# Side-chain changes in a minibinder against PqqD

The starting design was a 94-residue minibinder directed at coenzyme PQQ synthesis protein D (PqqD) from Lachnoclostridium.

Target sequence: MKKKNKGEVNFLDFIPVKSEAQKFKENEDGNIVMCVERKSIYDKLARILRKKTPKFSYYTLDALGSFVWRQIDGTKDVYEIGRLVKEEFAEEAEPLYERLAKFIQILEMNRFVEYKK

Starting design: DEEAERIRNAIRERLSDEEIAEVFEALGPPEEDEEPTITLSFSDIFKQEAAYKLLSEIVAEELGLDGDPYEYLGMIDPDYADFLKELLALYKAQ

Predicted starting complex, target first:
Amino acid sequence: MKKKNKGEVNFLDFIPVKSEAQKFKENEDGNIVMCVERKSIYDKLARILRKKTPKFSYYTLDALGSFVWRQIDGTKDVYEIGRLVKEEFAEEAEPLYERLAKFIQILEMNRFVEYKK
Amino acid sequence: DEEAERIRNAIRERLSDEEIAEVFEALGPPEEDEEPTITLSFSDIFKQEAAYKLLSEIVAEELGLDGDPYEYLGMIDPDYADFLKELLALYKAQ
């Protein structure tokens, strides 16, 4: 029996889903590449470097991250995604749920994923 | 310019050569093309986060940014990571 208090949520029960607006592709190595429009907040940093302001930035996910991304379809909670990662990568994924939680949180902070209710 | 030079000097003053090498390993070398790219590593996610956080604190102090830089820059952002890589590359070139 799981105890829950008001406002308390177990992150492993969250169900991530890919954001519809987020474009991505697969590179030649089979890894996922996110295409992200540049945010204006970095104009100050570009001026310091005297660089052109690029239109796009890219996140390339490593092999385990790409596998996680492919499992994110709105039907699996974080716990179930972790089980699939363990089955596929075994000890290479360890410490599994600490890494998975941080990785998915970073995806959500970047608006690549959202959580279902 | 003067802001970039202050940031490079702060990095040199605060970090050892070994720590700088660890940061380069975590963030990767500067990209040759014009479009910023970062590998977001599940395998090394905590090392990558730590490197980003450390450099962001130094940059925020030198630029006079308010608050905890990790809280408002609390993600690995390709544009910011590329900026840090290029600052580190300029450091090595000197």

Every structure and effect on binding described here was computed, not measured in an experiment.

The binder's backbone from Pro36 to Leu40 paired with the target's Tyr58, Thr60 and Asp62, extending a β-sheet. Beside it, binder Leu40, Phe42 and Ile45 gathered around target Phe103. Binder Tyr80 and Phe83 met a separate target helix at Leu45 and Leu49. Each candidate was built from, and compared with, the best design so far, called the working design.

## P36I and I45L

The candidate with P36I and I45L was predicted to bind far less tightly than the starting design. It could not be placed reliably on the target. Binder Pro36 had opened the strand pairing at target Tyr58, while Ile45 had rested against Phe103 and Ile106. Losing proline's rigidity or isoleucine's shape could explain the drop.

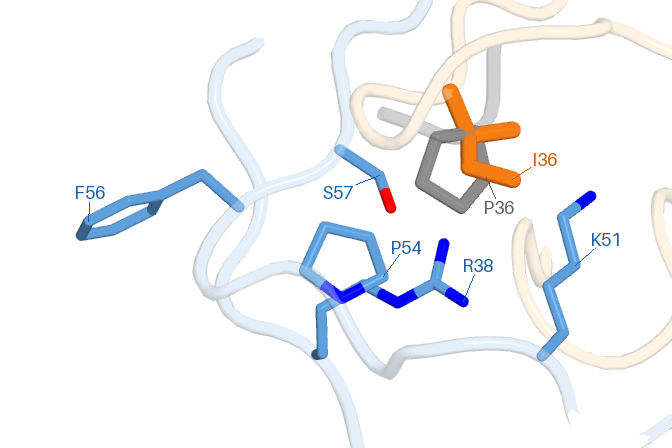
P36I near target Pro54, Phe56 and Ser57, with the old side chain gray, the new one orange and target residues blue. These views use one predicted model apiece and draw its polar contacts as dashes; the text goes by what most predictions agree on, which may be fewer bonds.

## Y72E, Y80F and E86K

Upon Y72E, Y80F and E86K, the modelled complex formed more readily. Binder Phe80, lacking tyrosine's hydroxyl, kept target Leu45 and added Tyr42, plausibly suiting that greasy surface. Position 72 made no lasting contact, and Lys86 replaced a salt bridge to target Lys51 with a like-charge approach. No single change could be credited, and all three entered the working design.

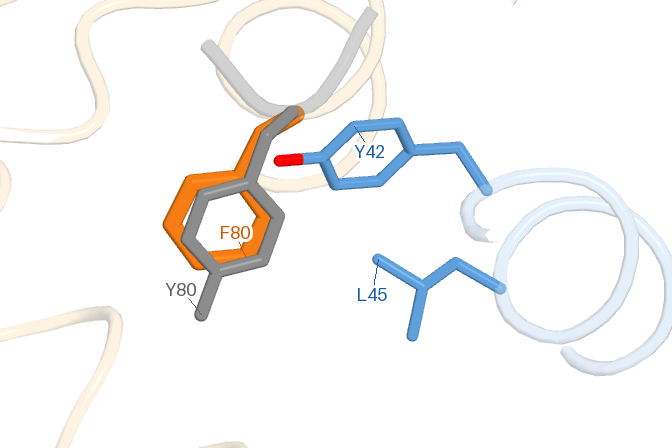
Y80F beside target Tyr42 and Leu45.

## S56A

Predicted binding after S56A was essentially unchanged. Neither side chain at this helical binder position engaged the target, and Ser56 was retained.

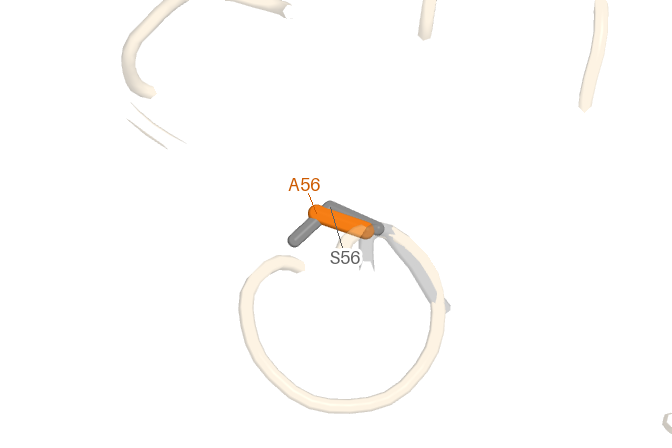
S56A, with no target residue near enough to draw.

## E35F, L40M and I76E

The verdict on E35F, L40M and I76E was strongly destabilizing for predicted binding. No trustworthy arrangement emerged. Binder Glu35 had hydrogen-bonded to target Tyr58, Leu40 had nestled among Leu61, Phe103 and Ile106, and Ile76 had bonded to Tyr59 through its backbone. All three changes fell around the paired strand, so the blame could not be divided.

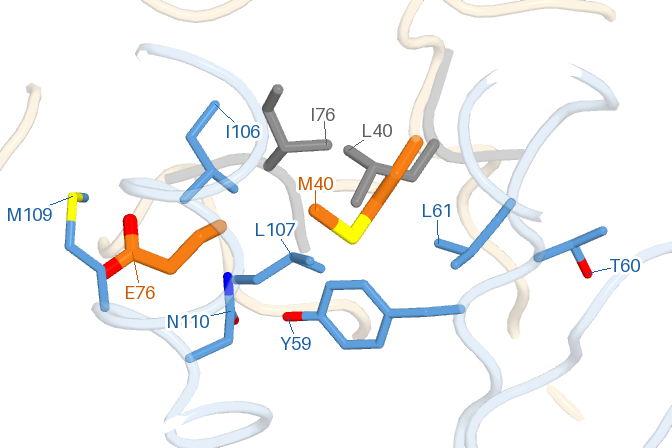
L40M and I76E among target Tyr59, Leu61, Phe103's neighbor Ile106 and Asn110.

## S41W

For S41W, computed binding was sharply down. Binder Ser41 had hydrogen-bonded to target Asp62, whereas tryptophan merely leaned against it. Binder Leu40 also lost target Ile106, and Ile45 lost Phe103, suggesting that the bulky ring disturbed the neighboring hydrophobic cluster.

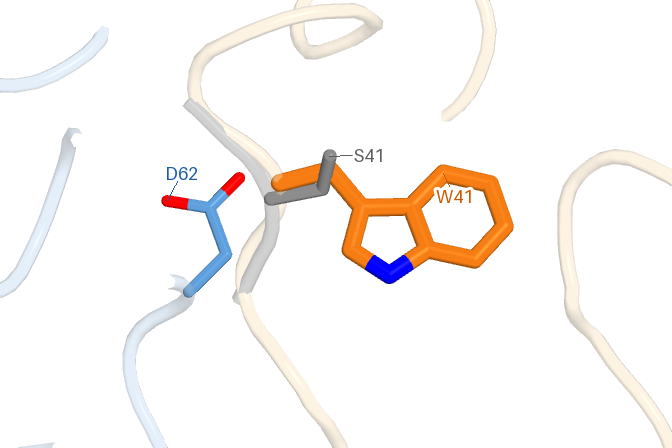
S41W next to target Asp62.

## F42H

Following F42H, the complex was predicted to be much less stable. The candidate had no dependable placement. Binder Phe42 had filled a pocket lined by target Leu64, Val68, Arg99, Leu100 and Phe103. Histidine, smaller and polar, probably suited that largely nonpolar lining poorly.

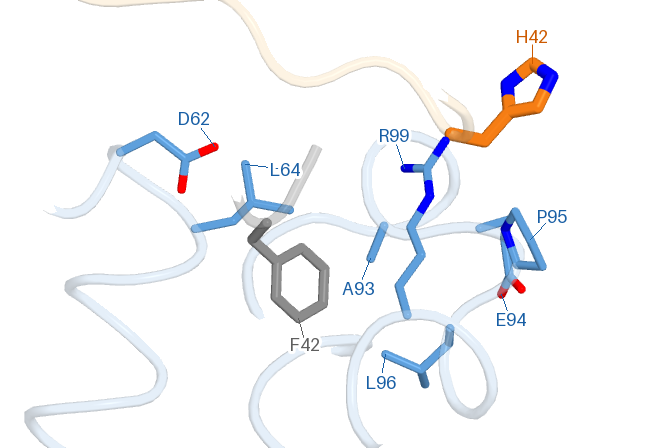
F42H laid onto the earlier design's pose, near target Asp62, Leu64, Leu96 and Arg99.

## T37I, L63R and F83M

Together, T37I, L63R and F83M were expected to bind less tightly than the working design. Binder Ile37 only grazed target Tyr58, where threonine had sat snugly, and Arg63 gave up leucine's contact with Ile48. Of target Leu45, Ile48 and Leu49, all reached by Phe83, methionine kept only Leu45. Thinner hydrophobic coverage was a plausible cause.

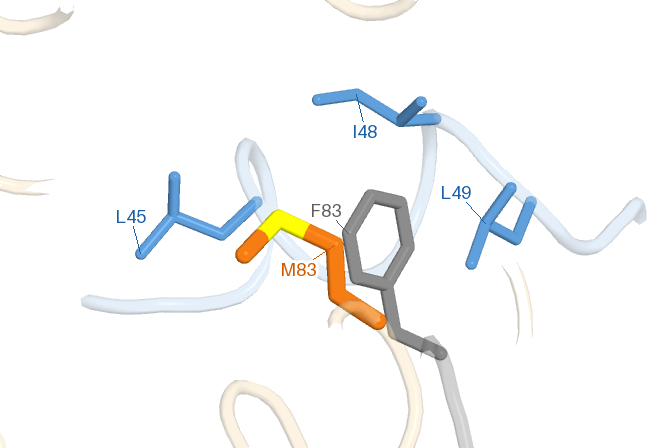
F83M facing target Leu45, Ile48 and Leu49.

## D77S

Upon D77S, the complex formed more readily in the prediction. Binder Asp77 had made a salt bridge with target Lys39 and lain against Tyr42, while serine only brushed Tyr42 and Tyr59. Nearby, however, the backbone of binder Leu73 gained a hydrogen bond to Tyr42, and Leu87 reached Leu49. A small, neutral residue may have let this region settle differently. D77S joined the working design.

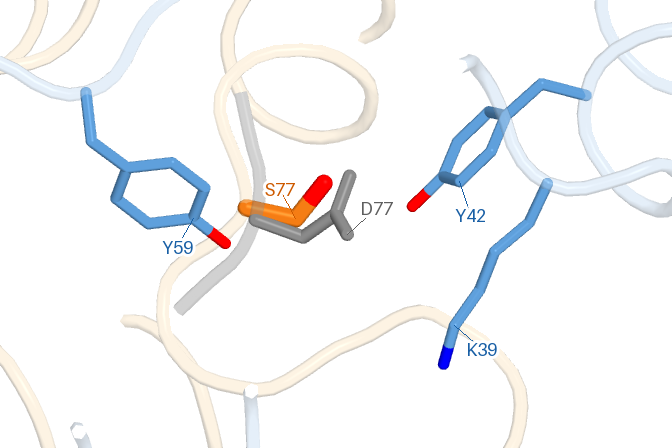
D77S near target Lys39, Tyr42 and Tyr59.

## I76S and L90V

Binding after I76S and L90V was reduced, as modelled. Binder Ser76 kept the backbone bond to target Tyr59 but lost isoleucine's contact with Ile106. Val90 lost a marginal touch on Lys51. Either reduction in nonpolar surface could have contributed.

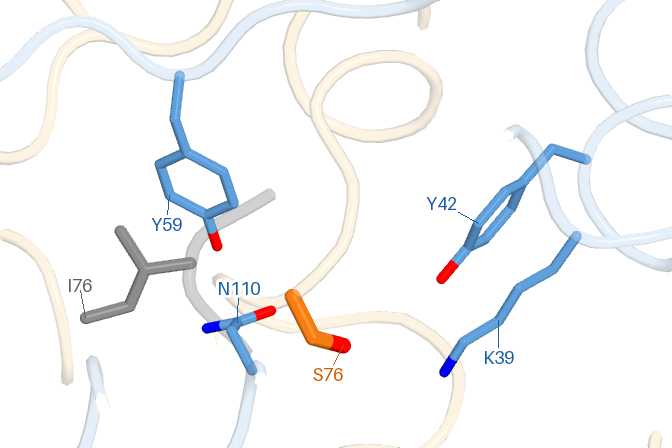
I76S, with the old binder laid onto the new pose, near target Tyr42, Tyr59 and Asn110.

## L63I, F80W and L87F

L63I, F80W and L87F were jointly destabilizing for computed binding. Binder Ile63 exchanged contact with target Leu45 for a backbone bond to Lys44. Trp80 moved from Tyr42 to Leu45, while Phe87 stayed against Leu49. Binder Leu73 also lost its bond to Tyr42, so the new shapes may have unsettled this patch.

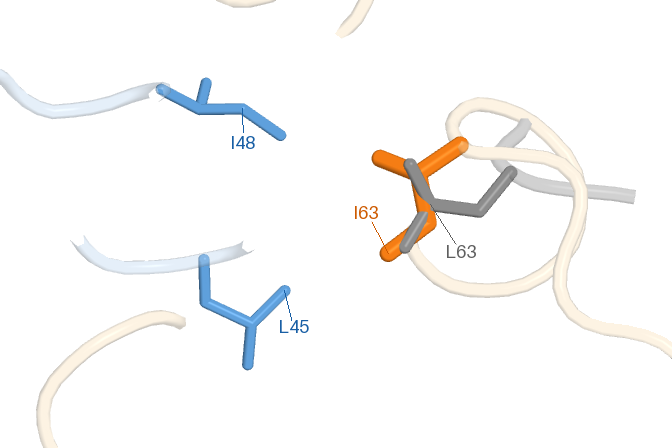
L63I alongside target Leu45 and Ile48.

## L40N and F80Y

With L40N and F80Y, predicted binding was far down. No convincing complex was found. Asparagine put a polar amide where binder Leu40 had met target Leu61, Phe103 and Ile106. Tyr80 restored a residue the starting design had accommodated, making L40N the likelier cause, although it was not tested alone.

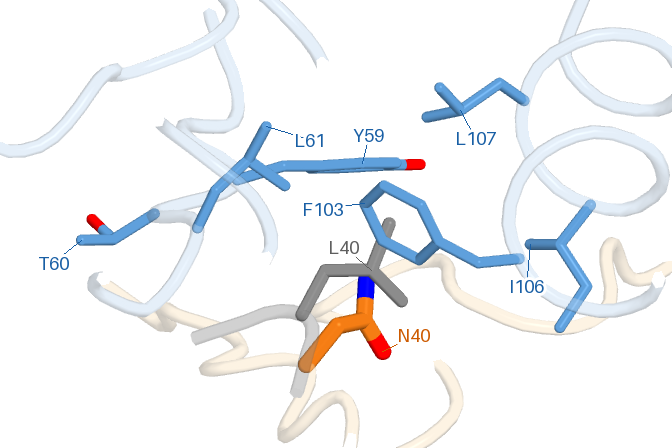
L40N amid target Leu61, Phe103, Ile106 and Leu107.

## A4E and F42R

Following A4E and F42R, the modelled complex was far less stable. The binder's position became uncertain. Its Ala4 had only skimmed target Ile48 and Leu49, whereas Phe42 had occupied the pocket by Leu64 and Phe103. As with histidine, a polar replacement there seemed the likelier problem, here with the added cost of burying a charge.

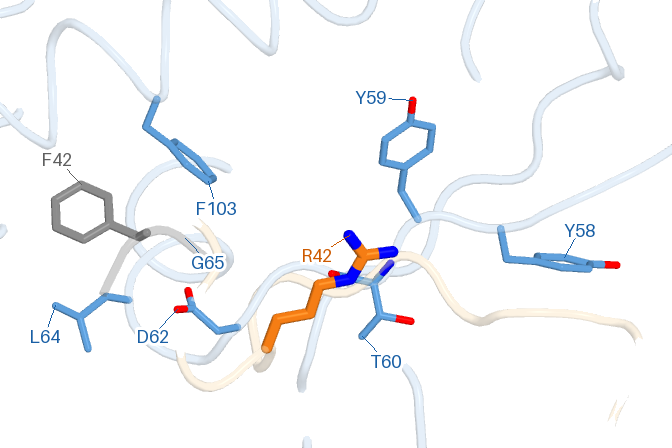
F42R laid onto the earlier design's pose, near target Asp62, Leu64 and Phe103.

## S77T

Taken alone, S77T was predicted to bind less tightly than the working design. Threonine hydrogen-bonded to target Tyr42 and pressed against Tyr59, but binder Leu63 lost target Leu45. The local contacts did not explain the decline, though both Asp and Thr trailing Ser suggested limited room.

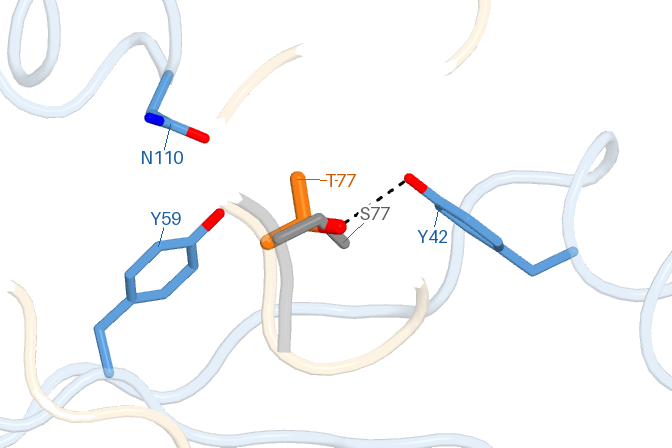
S77T near target Tyr42, Tyr59 and Asn110.

## I38L and P69E

Upon I38L and P69E, the complex was computed to form more readily. Binder Leu38 preserved the strand pairing and the contact with target Tyr59. Where Pro69 had made no lasting contact, glutamate lay against target Ile41 and formed a salt bridge with Lys44. Binder Leu63, Leu65 and Glu72 gained contacts nearby. Glu69 offered the more obvious explanation, but was not isolated, and both changes were carried forward.

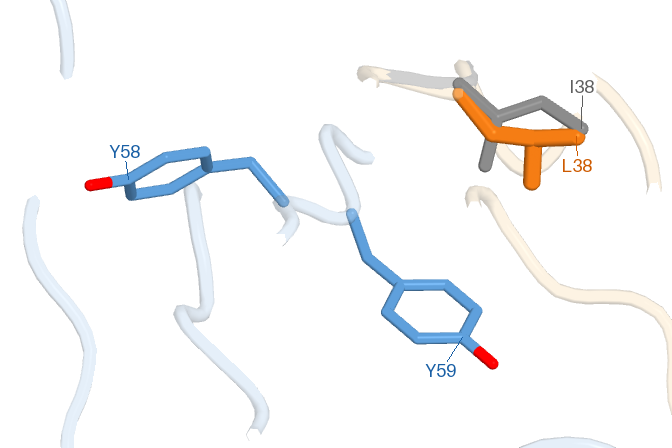
I38L beside target Tyr58 and Tyr59.

## L65F and G67E

Expected binding after L65F and G67E stayed about the same. Binder Phe65 met target Ile41 and Lys44 just as leucine had, and position 67 remained out of contact. Neither change was kept.

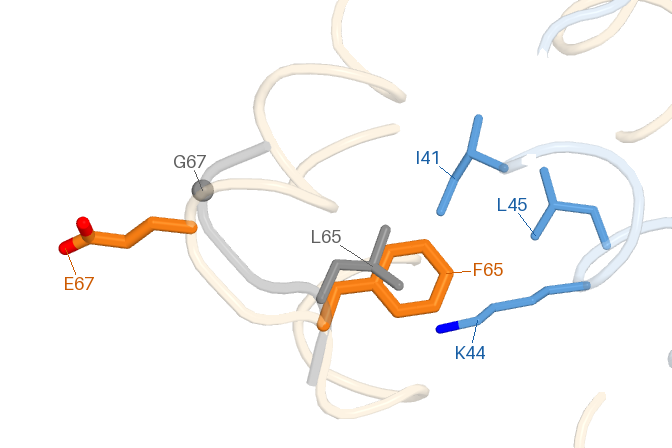
L65F and G67E near target Ile41, Lys44 and Leu45.

## E3D

E3D was roughly neutral for predicted binding. The shorter acid still touched target Ile48, suggesting that length mattered little at this binder position. Glu3 stayed.

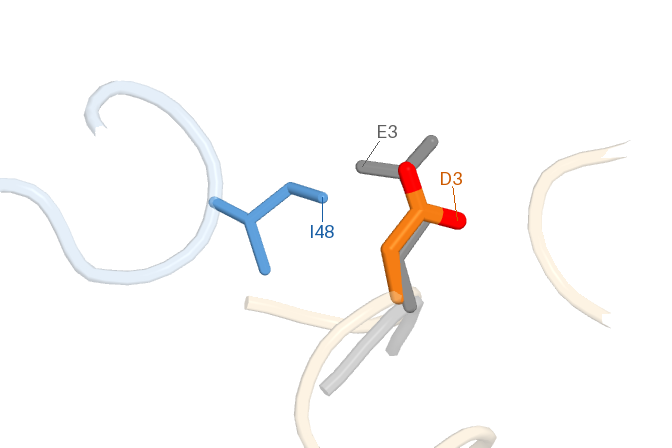
E3D next to target Ile48.

## L65F, I76P and L90E

For L65F, I76P and L90E, modelled binding was down. Binder Phe65 added target Leu45, Pro76 kept the backbone bond to Tyr59, and Glu90 lost a faint touch on Leu49. Binder Glu72 also lost its bond to the backbone of target Ile41, and Leu87 lost Leu49. L65F had appeared in a neutral pair, so suspicion fell tentatively on the other changes.

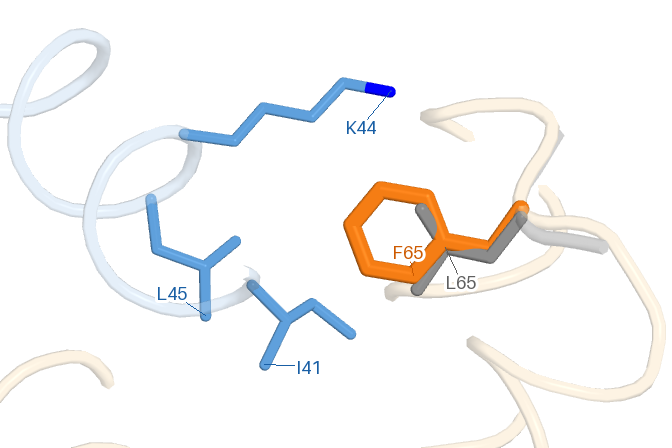
L65F against target Ile41, Lys44 and Leu45.

## The final design

The best design was the one reached with I38L and P69E, which also carried Y72E, D77S, Y80F and E86K. It was predicted to bind far better than the start, with a confidently modelled interface.

Final sequence: DEEAERIRNAIRERLSDEEIAEVFEALGPPEEDEEPTLTLSFSDIFKQEAAYKLLSEIVAEELGLDGDEYEELGMISPDFADFLKKLLALYKAQ

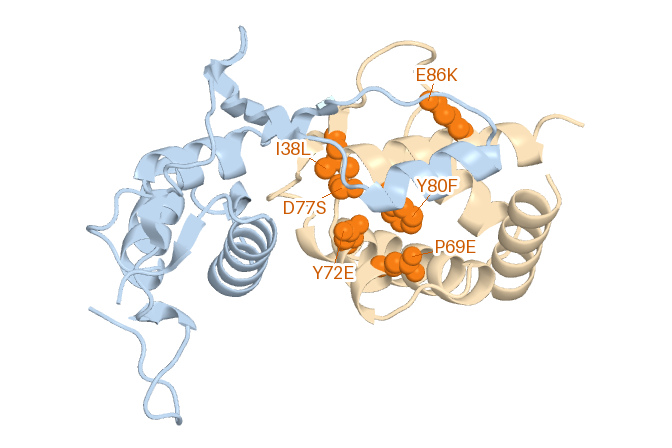
The final complex, with the target pale blue, the binder pale orange and side chains differing from the start as orange spheres.

## What PqqD wants from a binder

The predictions favored a strand paired with target Tyr58, Thr60 and Asp62, flanked by well-fitted nonpolar side chains. These were binder Phe42 in the pocket by target Leu64 and Phe103, with Leu40 and Ile45 against Phe103 and Ile106. Small, polar Ser41 suited the position beside target Asp62.

Along the target helix from Ile41 to Leu49, the favored designs had hydrophobic residues at binder positions 63, 80, 83 and 87, an acid at 69 facing target Lys44, and serine at 77. Apart from Ser41, Phe42 and Ser77, these preferences rested on contacts and combined changes.

The predictions argued against polar residues at binder position 42 and probably 40, bulk at 41, and Asp or Thr at 77. Added contacts or salt bridges did not by themselves ensure better predicted binding.